# Fitting a minibinder to the helices of FliT

One phenylalanine on the flagellar protein FliT, from Bacillaceae, meets side chains from both helices of the 65-residue minibinder that began this series. Around it lies a long helical surface, rich in methionine and leucine and bordered by charges. Every structure and outcome here was computed, and no binding was measured.

The target: MNRLLPIYQLTESMKLLLLQDITLNNREEIIRLFHEKMEERGKLLEAMVPPYTEEEDELGRIVVQMNQEIEKKMNRLFMDLKNEMKQVQQQKKSTTSYSNPYKNVQGLDGMFLDQKK

The starting binder: SILFFILIYNKEFKILVSVAKELMDEDPDDEELEKLIAKFMGEQKKIQRKAEKEEKEEEKKEKRE

Here is the predicted structure of the unmutated complex.
Amino acid sequence: MNRLLPIYQLTESMKLLLLQDITLNNREEIIRLFHEKMEERGKLLEAMVPPYTEEEDELGRIVVQMNQEIEKKMNRLFMDLKNEMKQVQQQKKSTTSYSNPYKNVQGLDGMFLDQKK
Amino acid sequence: SILFFILIYNKEFKILVSVAKELMDEDPDDEELEKLIAKFMGEQKKIQRKAEKEEKEEEKKEKRE
């Protein structure tokens, strides 16, 4: 019995979650499901005790490769979140330092056209 | 060991999930955002140093063999 198999299956599920088209509508649910699978995988990892068989080592190397792919996608997701939050903070600073009601009204007309770019 | 690298990724993923949830749920102001980014960068750097140390330890074992 290969003890890495359930870990591999959870890791594959985690990877598949991140391969979806991640949008504002599904991002929170994807992160929630990812967290749930990650914690389940963590419990299985804690139960593993050396020594390991050759089959377990081979499967574990595949899991490490999938983790690298997952890391890339998670870092990209985090970078997107960070940039979104910085843009929101930048807009708040501009609005706060510039009490211009005309600018807010113009945002309804001009800004949504710019956002389509 | 292979399990060490899997555990290292699990720690990194926990940090990423925690920060992502705070960004989505808390809507942090500029000061809070900078604190979150600094905390994340610090923890990620610690994890990278542990991985580099483990790679160097494995490299030394290969040279001795």

That phenylalanine is the target's Phe78. The binder laid its first helix along the site, with a loop and second helix alongside. A script chose the replacements, and each design was compared with the baseline, the best design up to that point.

## 1. Ala20Pro

Ala20, in the binder's first helix, only grazed the target's Ile31 and Leu81. The predicted interaction with the target suffered badly with proline there. No reliable binding pose emerged. Proline lacks the backbone hydrogen that a helix needs for hydrogen bonding, so it probably distorted the main binding helix.

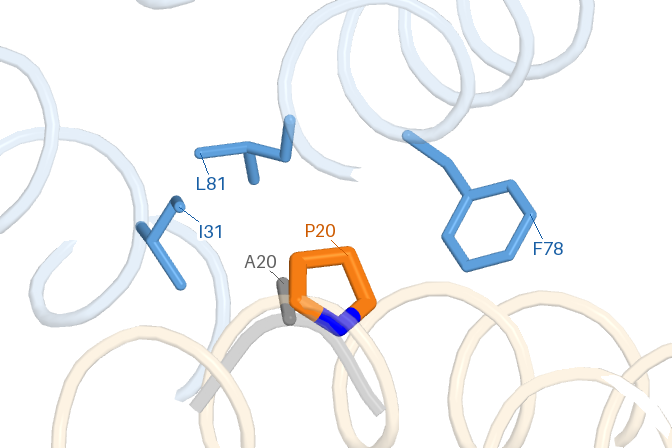
Ala20Pro near Ile31, Phe78 and Leu81, with the old side chain gray, the new one orange and the target's residues blue. Only one of the repeated predictions is pictured each time, with dashes for its possible hydrogen bonds; the discussion ignores those that don't recur across predictions.

## 2. Phe13Thr, Leu16Asn and Pro28Glu

In the first helix, Phe13 nestled among the target's Met14, Phe34, Met38, Asn67, Ile70 and Glu71, while Leu16 lay against Met74 and Phe78. The loop's Pro28 made a backbone hydrogen bond to the target's Gln89.

According to the prediction, these replacements made the binder far worse at holding the target. The complex could not be modelled with confidence. Putting small polar groups on a greasy surface is a likely cause, though no single replacement can be blamed.

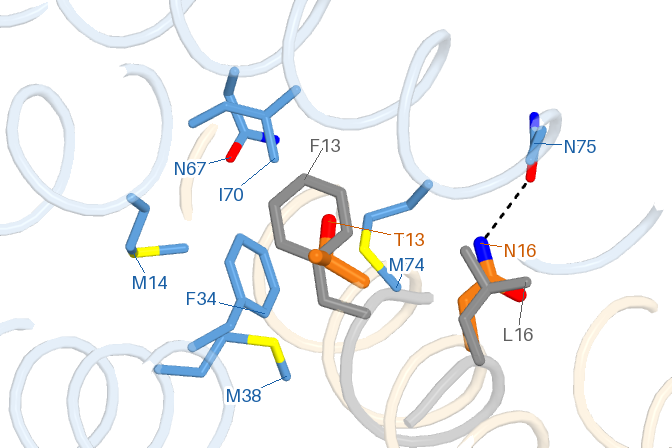
Phe13Thr and Leu16Asn with the target's Met14, Phe34, Met38, Ile70 and Met74.

## 3. Tyr9Phe, Val19Ile and Pro28His

Tyr9 rested on the target's Asn67, Gln68 and Glu71, Val19 touched Phe78, and Pro28 bonded to Gln89 through its backbone. With all three replaced, the complex was expected to be about as stable as before.

Phe9 kept Asn67 and Glu71, Ile19 kept Phe78, and His28 only brushed Gln89. Elsewhere, the binder's Leu3 reached the target's Leu4, and its Met41 reached Phe78. The tyrosine hydroxyl and the loop's hydrogen bond seemed dispensable, unless gains masked their loss.

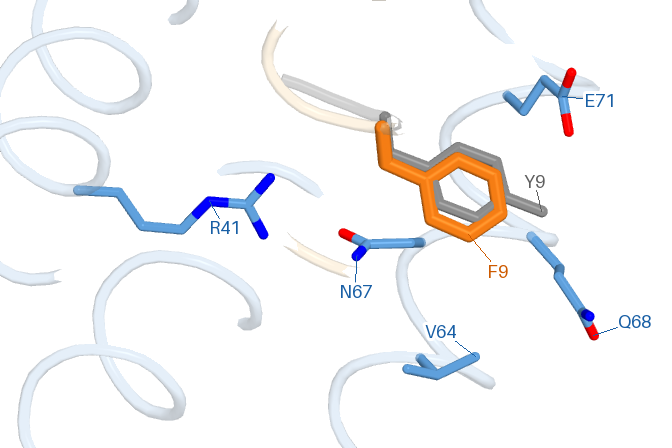
Tyr9Phe beside the target's Asn67, Gln68 and Glu71.

## 4. Asp27Leu

Asp27, in the binder's loop, formed a salt bridge with the target's Lys92. The prediction flagged leucine here as probably looser than the baseline, and gave no trustworthy pose. Leucine cannot pair with a lysine's charge, and the loop may also have relied on aspartate to hold its shape.

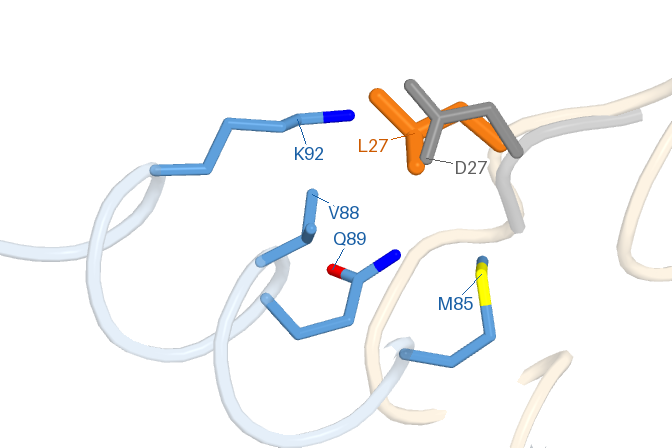
Asp27Leu near the target's Gln89 and Lys92.

## 5. Phe13His

This design changed only Phe13, the ring surrounded by the target's Met14, Phe34, Met38 and Ile70. Predicted engagement of the target waned, and the binder's placement became uncertain. Histidine is aromatic too, but smaller and more polar. This largely nonpolar pocket probably suits neither it nor the threonine tried earlier.

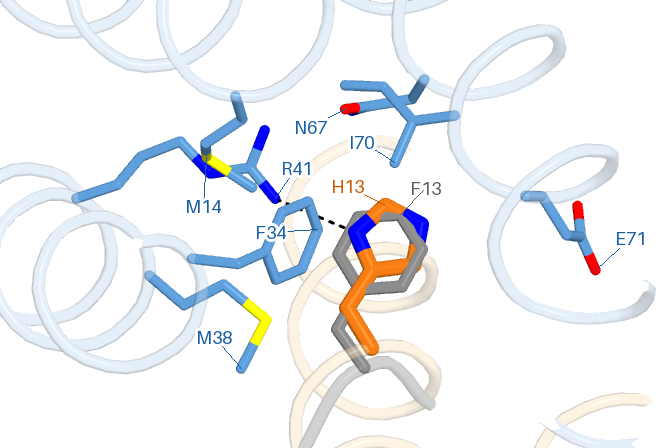
Phe13His among the target's Met14, Phe34, Met38 and Ile70.

## 6. Leu3Met, Tyr9Val and Gln44Tyr

Leu3, near the start of the first helix, touched the target's Leu45 and Met48. Tyr9 covered Asn67, Gln68 and Glu71, and Gln44, in the second helix, skimmed Asn75.

Together, the replacements left a weaker predicted binder, with no dependable pose. Valine is shorter than tyrosine and less comfortable in a helix, which may have mattered, since phenylalanine had been tolerated there. The three effects could not be separated.

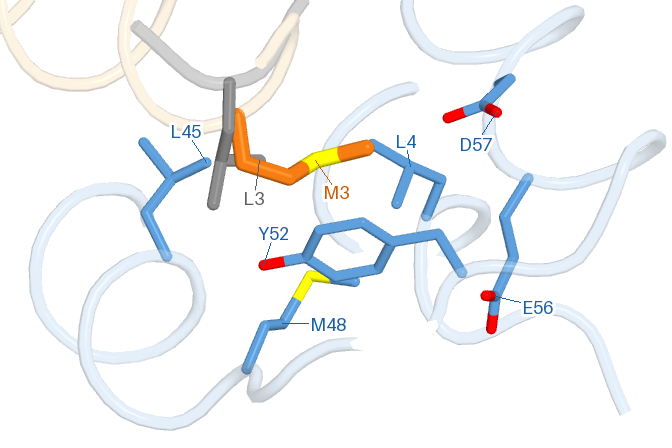
Leu3Met near the target's Leu4, Leu45, Met48 and Tyr52.

## 7. Lys21Leu

Lys21, late in the first helix, leaned on the target's Ile31. The modelled interaction was essentially unaffected by the switch to leucine. Leu21 touched Ile31 and Arg32, and the binder's Asp25 gained a salt bridge to Arg32. New contacts brought no clear benefit at what appeared to be the rim of the interface.

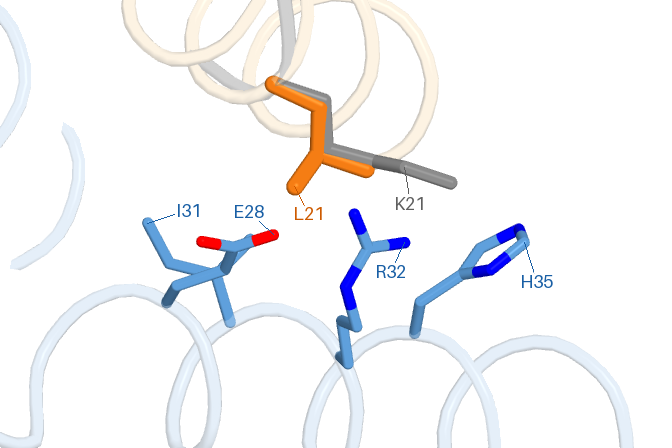
Lys21Leu beside the target's Ile31 and Arg32.

## 8. Glu12Tyr, Leu23Lys and Met24Gln

Glu12 sat against the target's Glu71, a pairing of like charges. Farther along the first helix, Leu23 touched the target's Phe78, Leu81 and Met85, and Met24 touched Glu28, Ile31 and Leu81.

The prediction made this variant worse at holding the target, and it found no convincing pose. Any relief from removing the repulsion may have been outweighed by placing polar groups against the hydrophobic patch around Leu81.

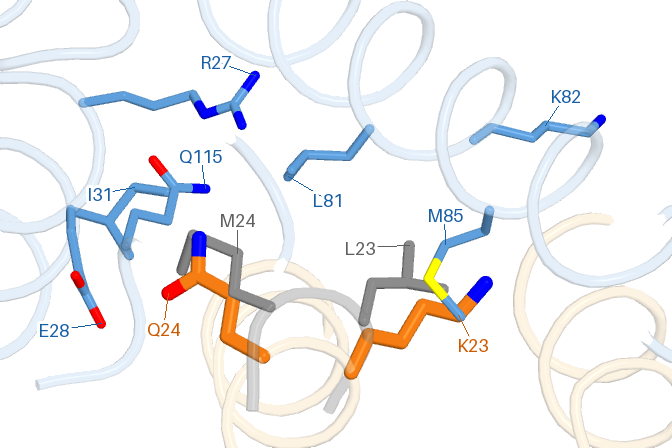
Leu23Lys and Met24Gln near the target's Ile31, Leu81 and Met85.

## 9. Asn10Gln

Asn10, in the first helix, formed a hydrogen bond with the target's Arg41. With glutamine in its place, the complex was predicted to be more stable.

Gln10 kept that bond, added one to the backbone of the target's Met38 and settled against Leu45. The binder's Val17 also gained contact with Met38. One extra methylene apparently let the same amide reach more partners. This design became the baseline.

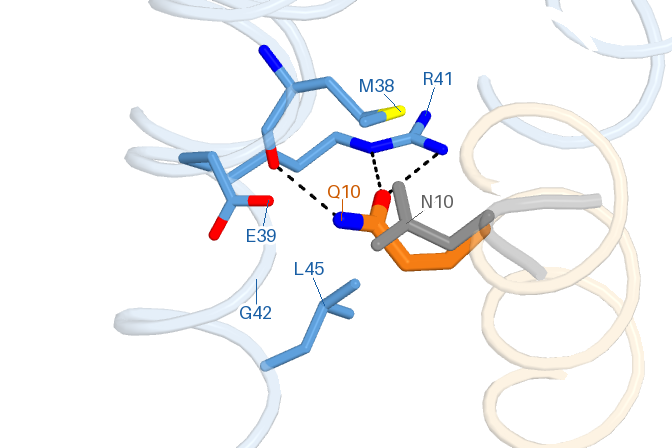
Asn10Gln with the target's Met38, Arg41 and Leu45.

## 10. Lys21Glu

In the new baseline, Lys21 touched the target's Ile31 and hydrogen-bonded to His35. Reversing its charge was flagged as probably indistinguishable from the baseline in predicted binding. Glu21 gave up Ile31 but rested on His35 and kept a hydrogen bond to it. With positive, negative and nonpolar side chains all tolerated, this position seemed permissive.

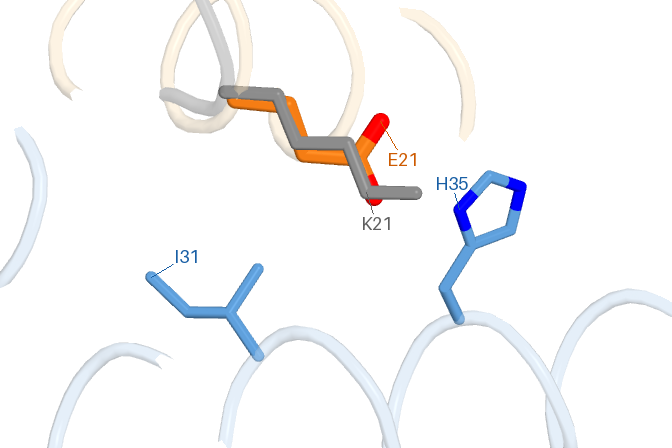
Lys21Glu beside the target's Ile31 and His35.

## 11. Glu62Arg

Glu62, near the end of the second helix, had no lasting contact with the target. Computed engagement persisted about unchanged with arginine. Arg62 found no partner either, which probably explains the result, although the binder's Leu33 lost contact with the target's Met85. The replacement was not kept at this stage.

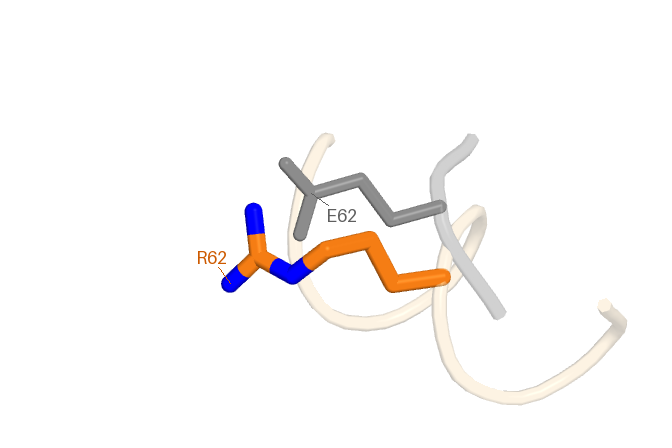
Glu62Arg, with no target residue close enough to draw.

## 12. Ile37Ala

Ile37, in the second helix, lay against the target's Lys82. Trimming it to alanine left an about equally good binder in the prediction. Ala37 touched both Lys82 and Phe78, and the binder's Leu33 also reached Lys82. A small local adjustment may have made up for the missing bulk.

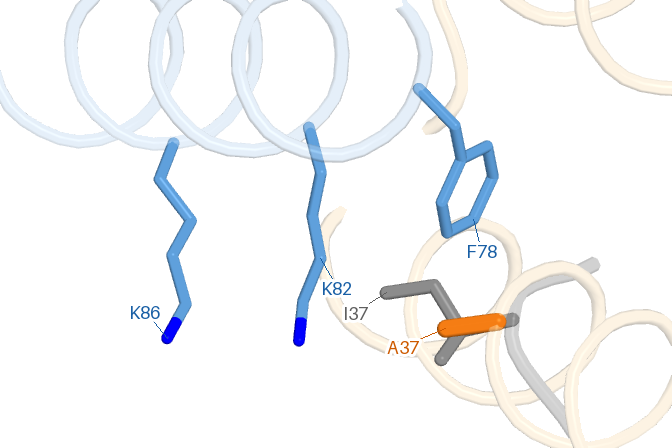
Ile37Ala near the target's Phe78, Lys82 and Lys86.

## 13. Phe5Val, Met24Leu and Phe40Leu

Phe5 made only glancing contact with the target's Val64. Met24 lay against Glu28, Ile31 and Leu81, and the second helix's Phe40 met the target's Phe78. The predicted interaction suffered when all three were replaced.

The binder adopted a different pose, with Val5 on the target's Gly60, Leu40 on His35 and Leu24 without a consistent partner. All three stayed hydrophobic, suggesting that shape mattered too, though which change moved the binder is unknown.

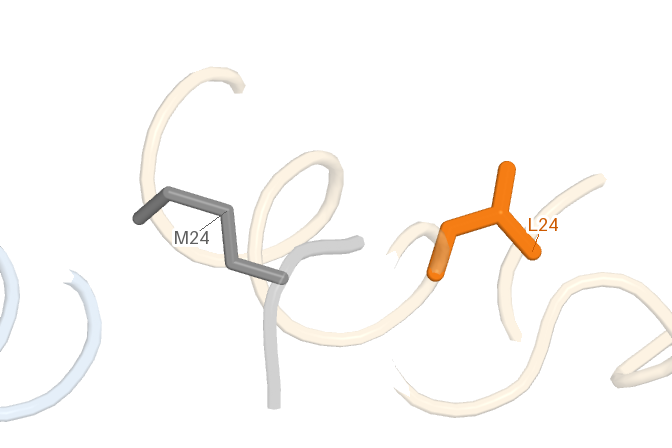
Met24Leu, with the old binder laid onto the new pose and no target residue close enough to draw.

## 14. Leu3Met, Ala20Ile and Glu62Arg

In this baseline, Leu3 touched the target's Met48 and Tyr52, Ala20 scarcely reached Ile31 and Leu81, and Glu62 had no steady partner. According to the prediction, the three replacements made the binder far better at holding the target.

Ile20 contacted the target's Ile31, Met74, Leu77, Phe78 and Leu81. Met3 kept leucine's partners, and Arg62 remained unengaged. Nearby, the binder's Phe13 traded Phe34 for Arg41, and Leu16 lost Phe78.

The likeliest explanation is that isoleucine filled a hydrophobic hollow left vacant by alanine, without proline's cost to the helix. Glu62Arg alone had made little difference, but Ala20Ile was never separated from Leu3Met, so the credit remains an inference. All three were carried forward.

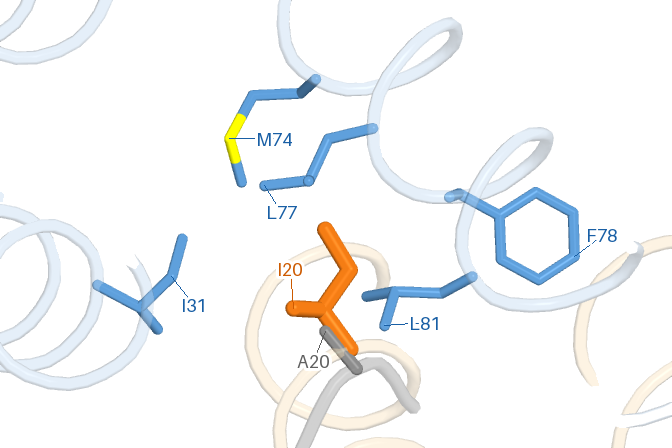
Ala20Ile among the target's Ile31, Met74, Leu77, Phe78 and Leu81.

## 15. Gln48Lys

The binder's Gln48, in the second helix, made no persistent contact with the target. Once it became lysine, the complex was expected to be more stable.

Lys48 formed a salt bridge with the target's Glu71. That glutamate also sat near the binder's Glu12, so the positive charge may have eased their repulsion as well. This design became the baseline.

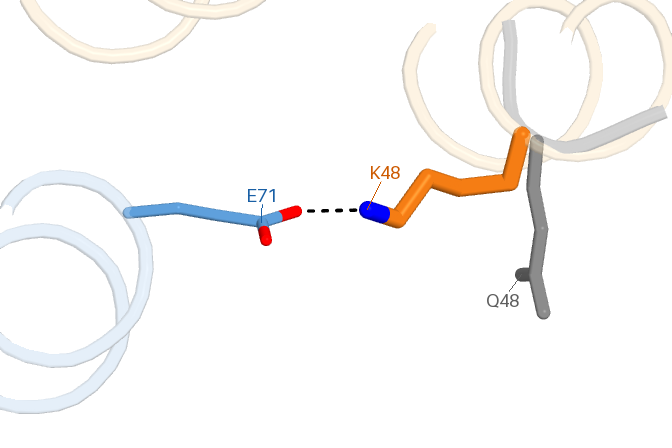
Gln48Lys beside the target's Glu71.

## 16. Glu55Ser

Glu55, farther down the second helix, had no regular partner on the target. The prediction flagged serine here as probably no tighter or looser than the baseline. Ser55 also stayed out of contact, so the interface presumably had little to gain or lose.

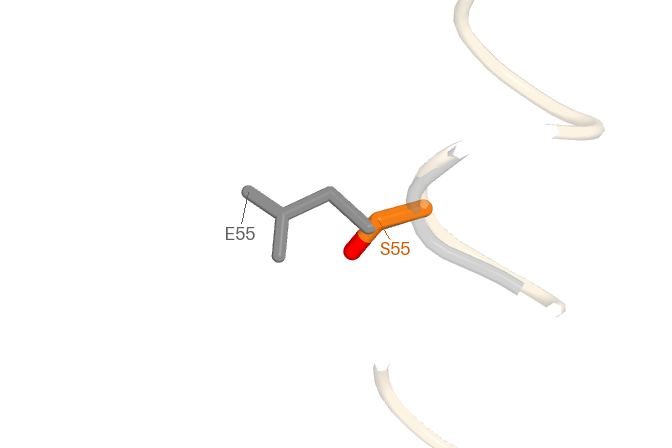
Glu55Ser, with no target residue within drawing range.

## 17. Leu23Val

Leu23, near the end of the first helix, spanned the target's Phe78, Leu81 and Met85. Predicted engagement waned with valine.

Val23 kept Leu81 and Met85 but no longer reached Phe78. The binder's Ile20 also lost Leu81, and its Leu33 lost Met85. The shorter side chain probably loosened the whole cluster. Together with the earlier lysine variant, this suggested a need for both length and nonpolar character.

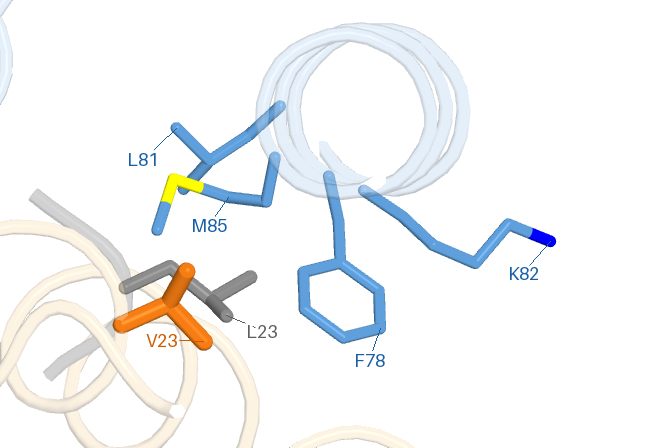
Leu23Val with the target's Phe78, Leu81 and Met85.

## What this target wants from a binder

The best design was the fifteenth, carrying Leu3Met, Asn10Gln, Ala20Ile, Gln48Lys and Glu62Arg. It was predicted to bind far better than the starting binder, with a confidently modelled interface.

Its sequence: SIMFFILIYQKEFKILVSVIKELMDEDPDDEELEKLIAKFMGEQKKIKRKAEKEEKEEEKKRKRE

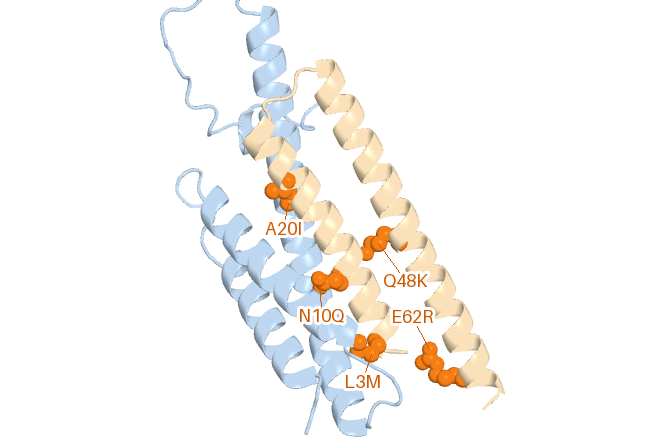
The final complex, with the target pale blue, the binder pale orange and the side chains that differ from the start shown as orange spheres.

The predictions favor an unbroken first helix with a well-fitted hydrophobic face. On the binder, that means phenylalanine at 13 for the pocket by the target's Met14, Met38 and Ile70, probably isoleucine at 20 for the hollow by Leu77, and leucine at 23 to reach Phe78. The binder's Leu16, Met24 and Phe40 look worth keeping, though they were only changed in groups.

Around that core, the predictions favor polar side chains that reach a specific partner: glutamine at 10 for the target's Arg41 and Met38 backbone, aspartate at 27 for Lys92, and lysine at 48 for Glu71. Binder positions 21, 37, 55 and 62 tolerated the replacements tried.

The changes to avoid, by the same predictions, are proline within the binding helix, smaller or more polar side chains at 13 and 23, and loss of the loop's aspartate.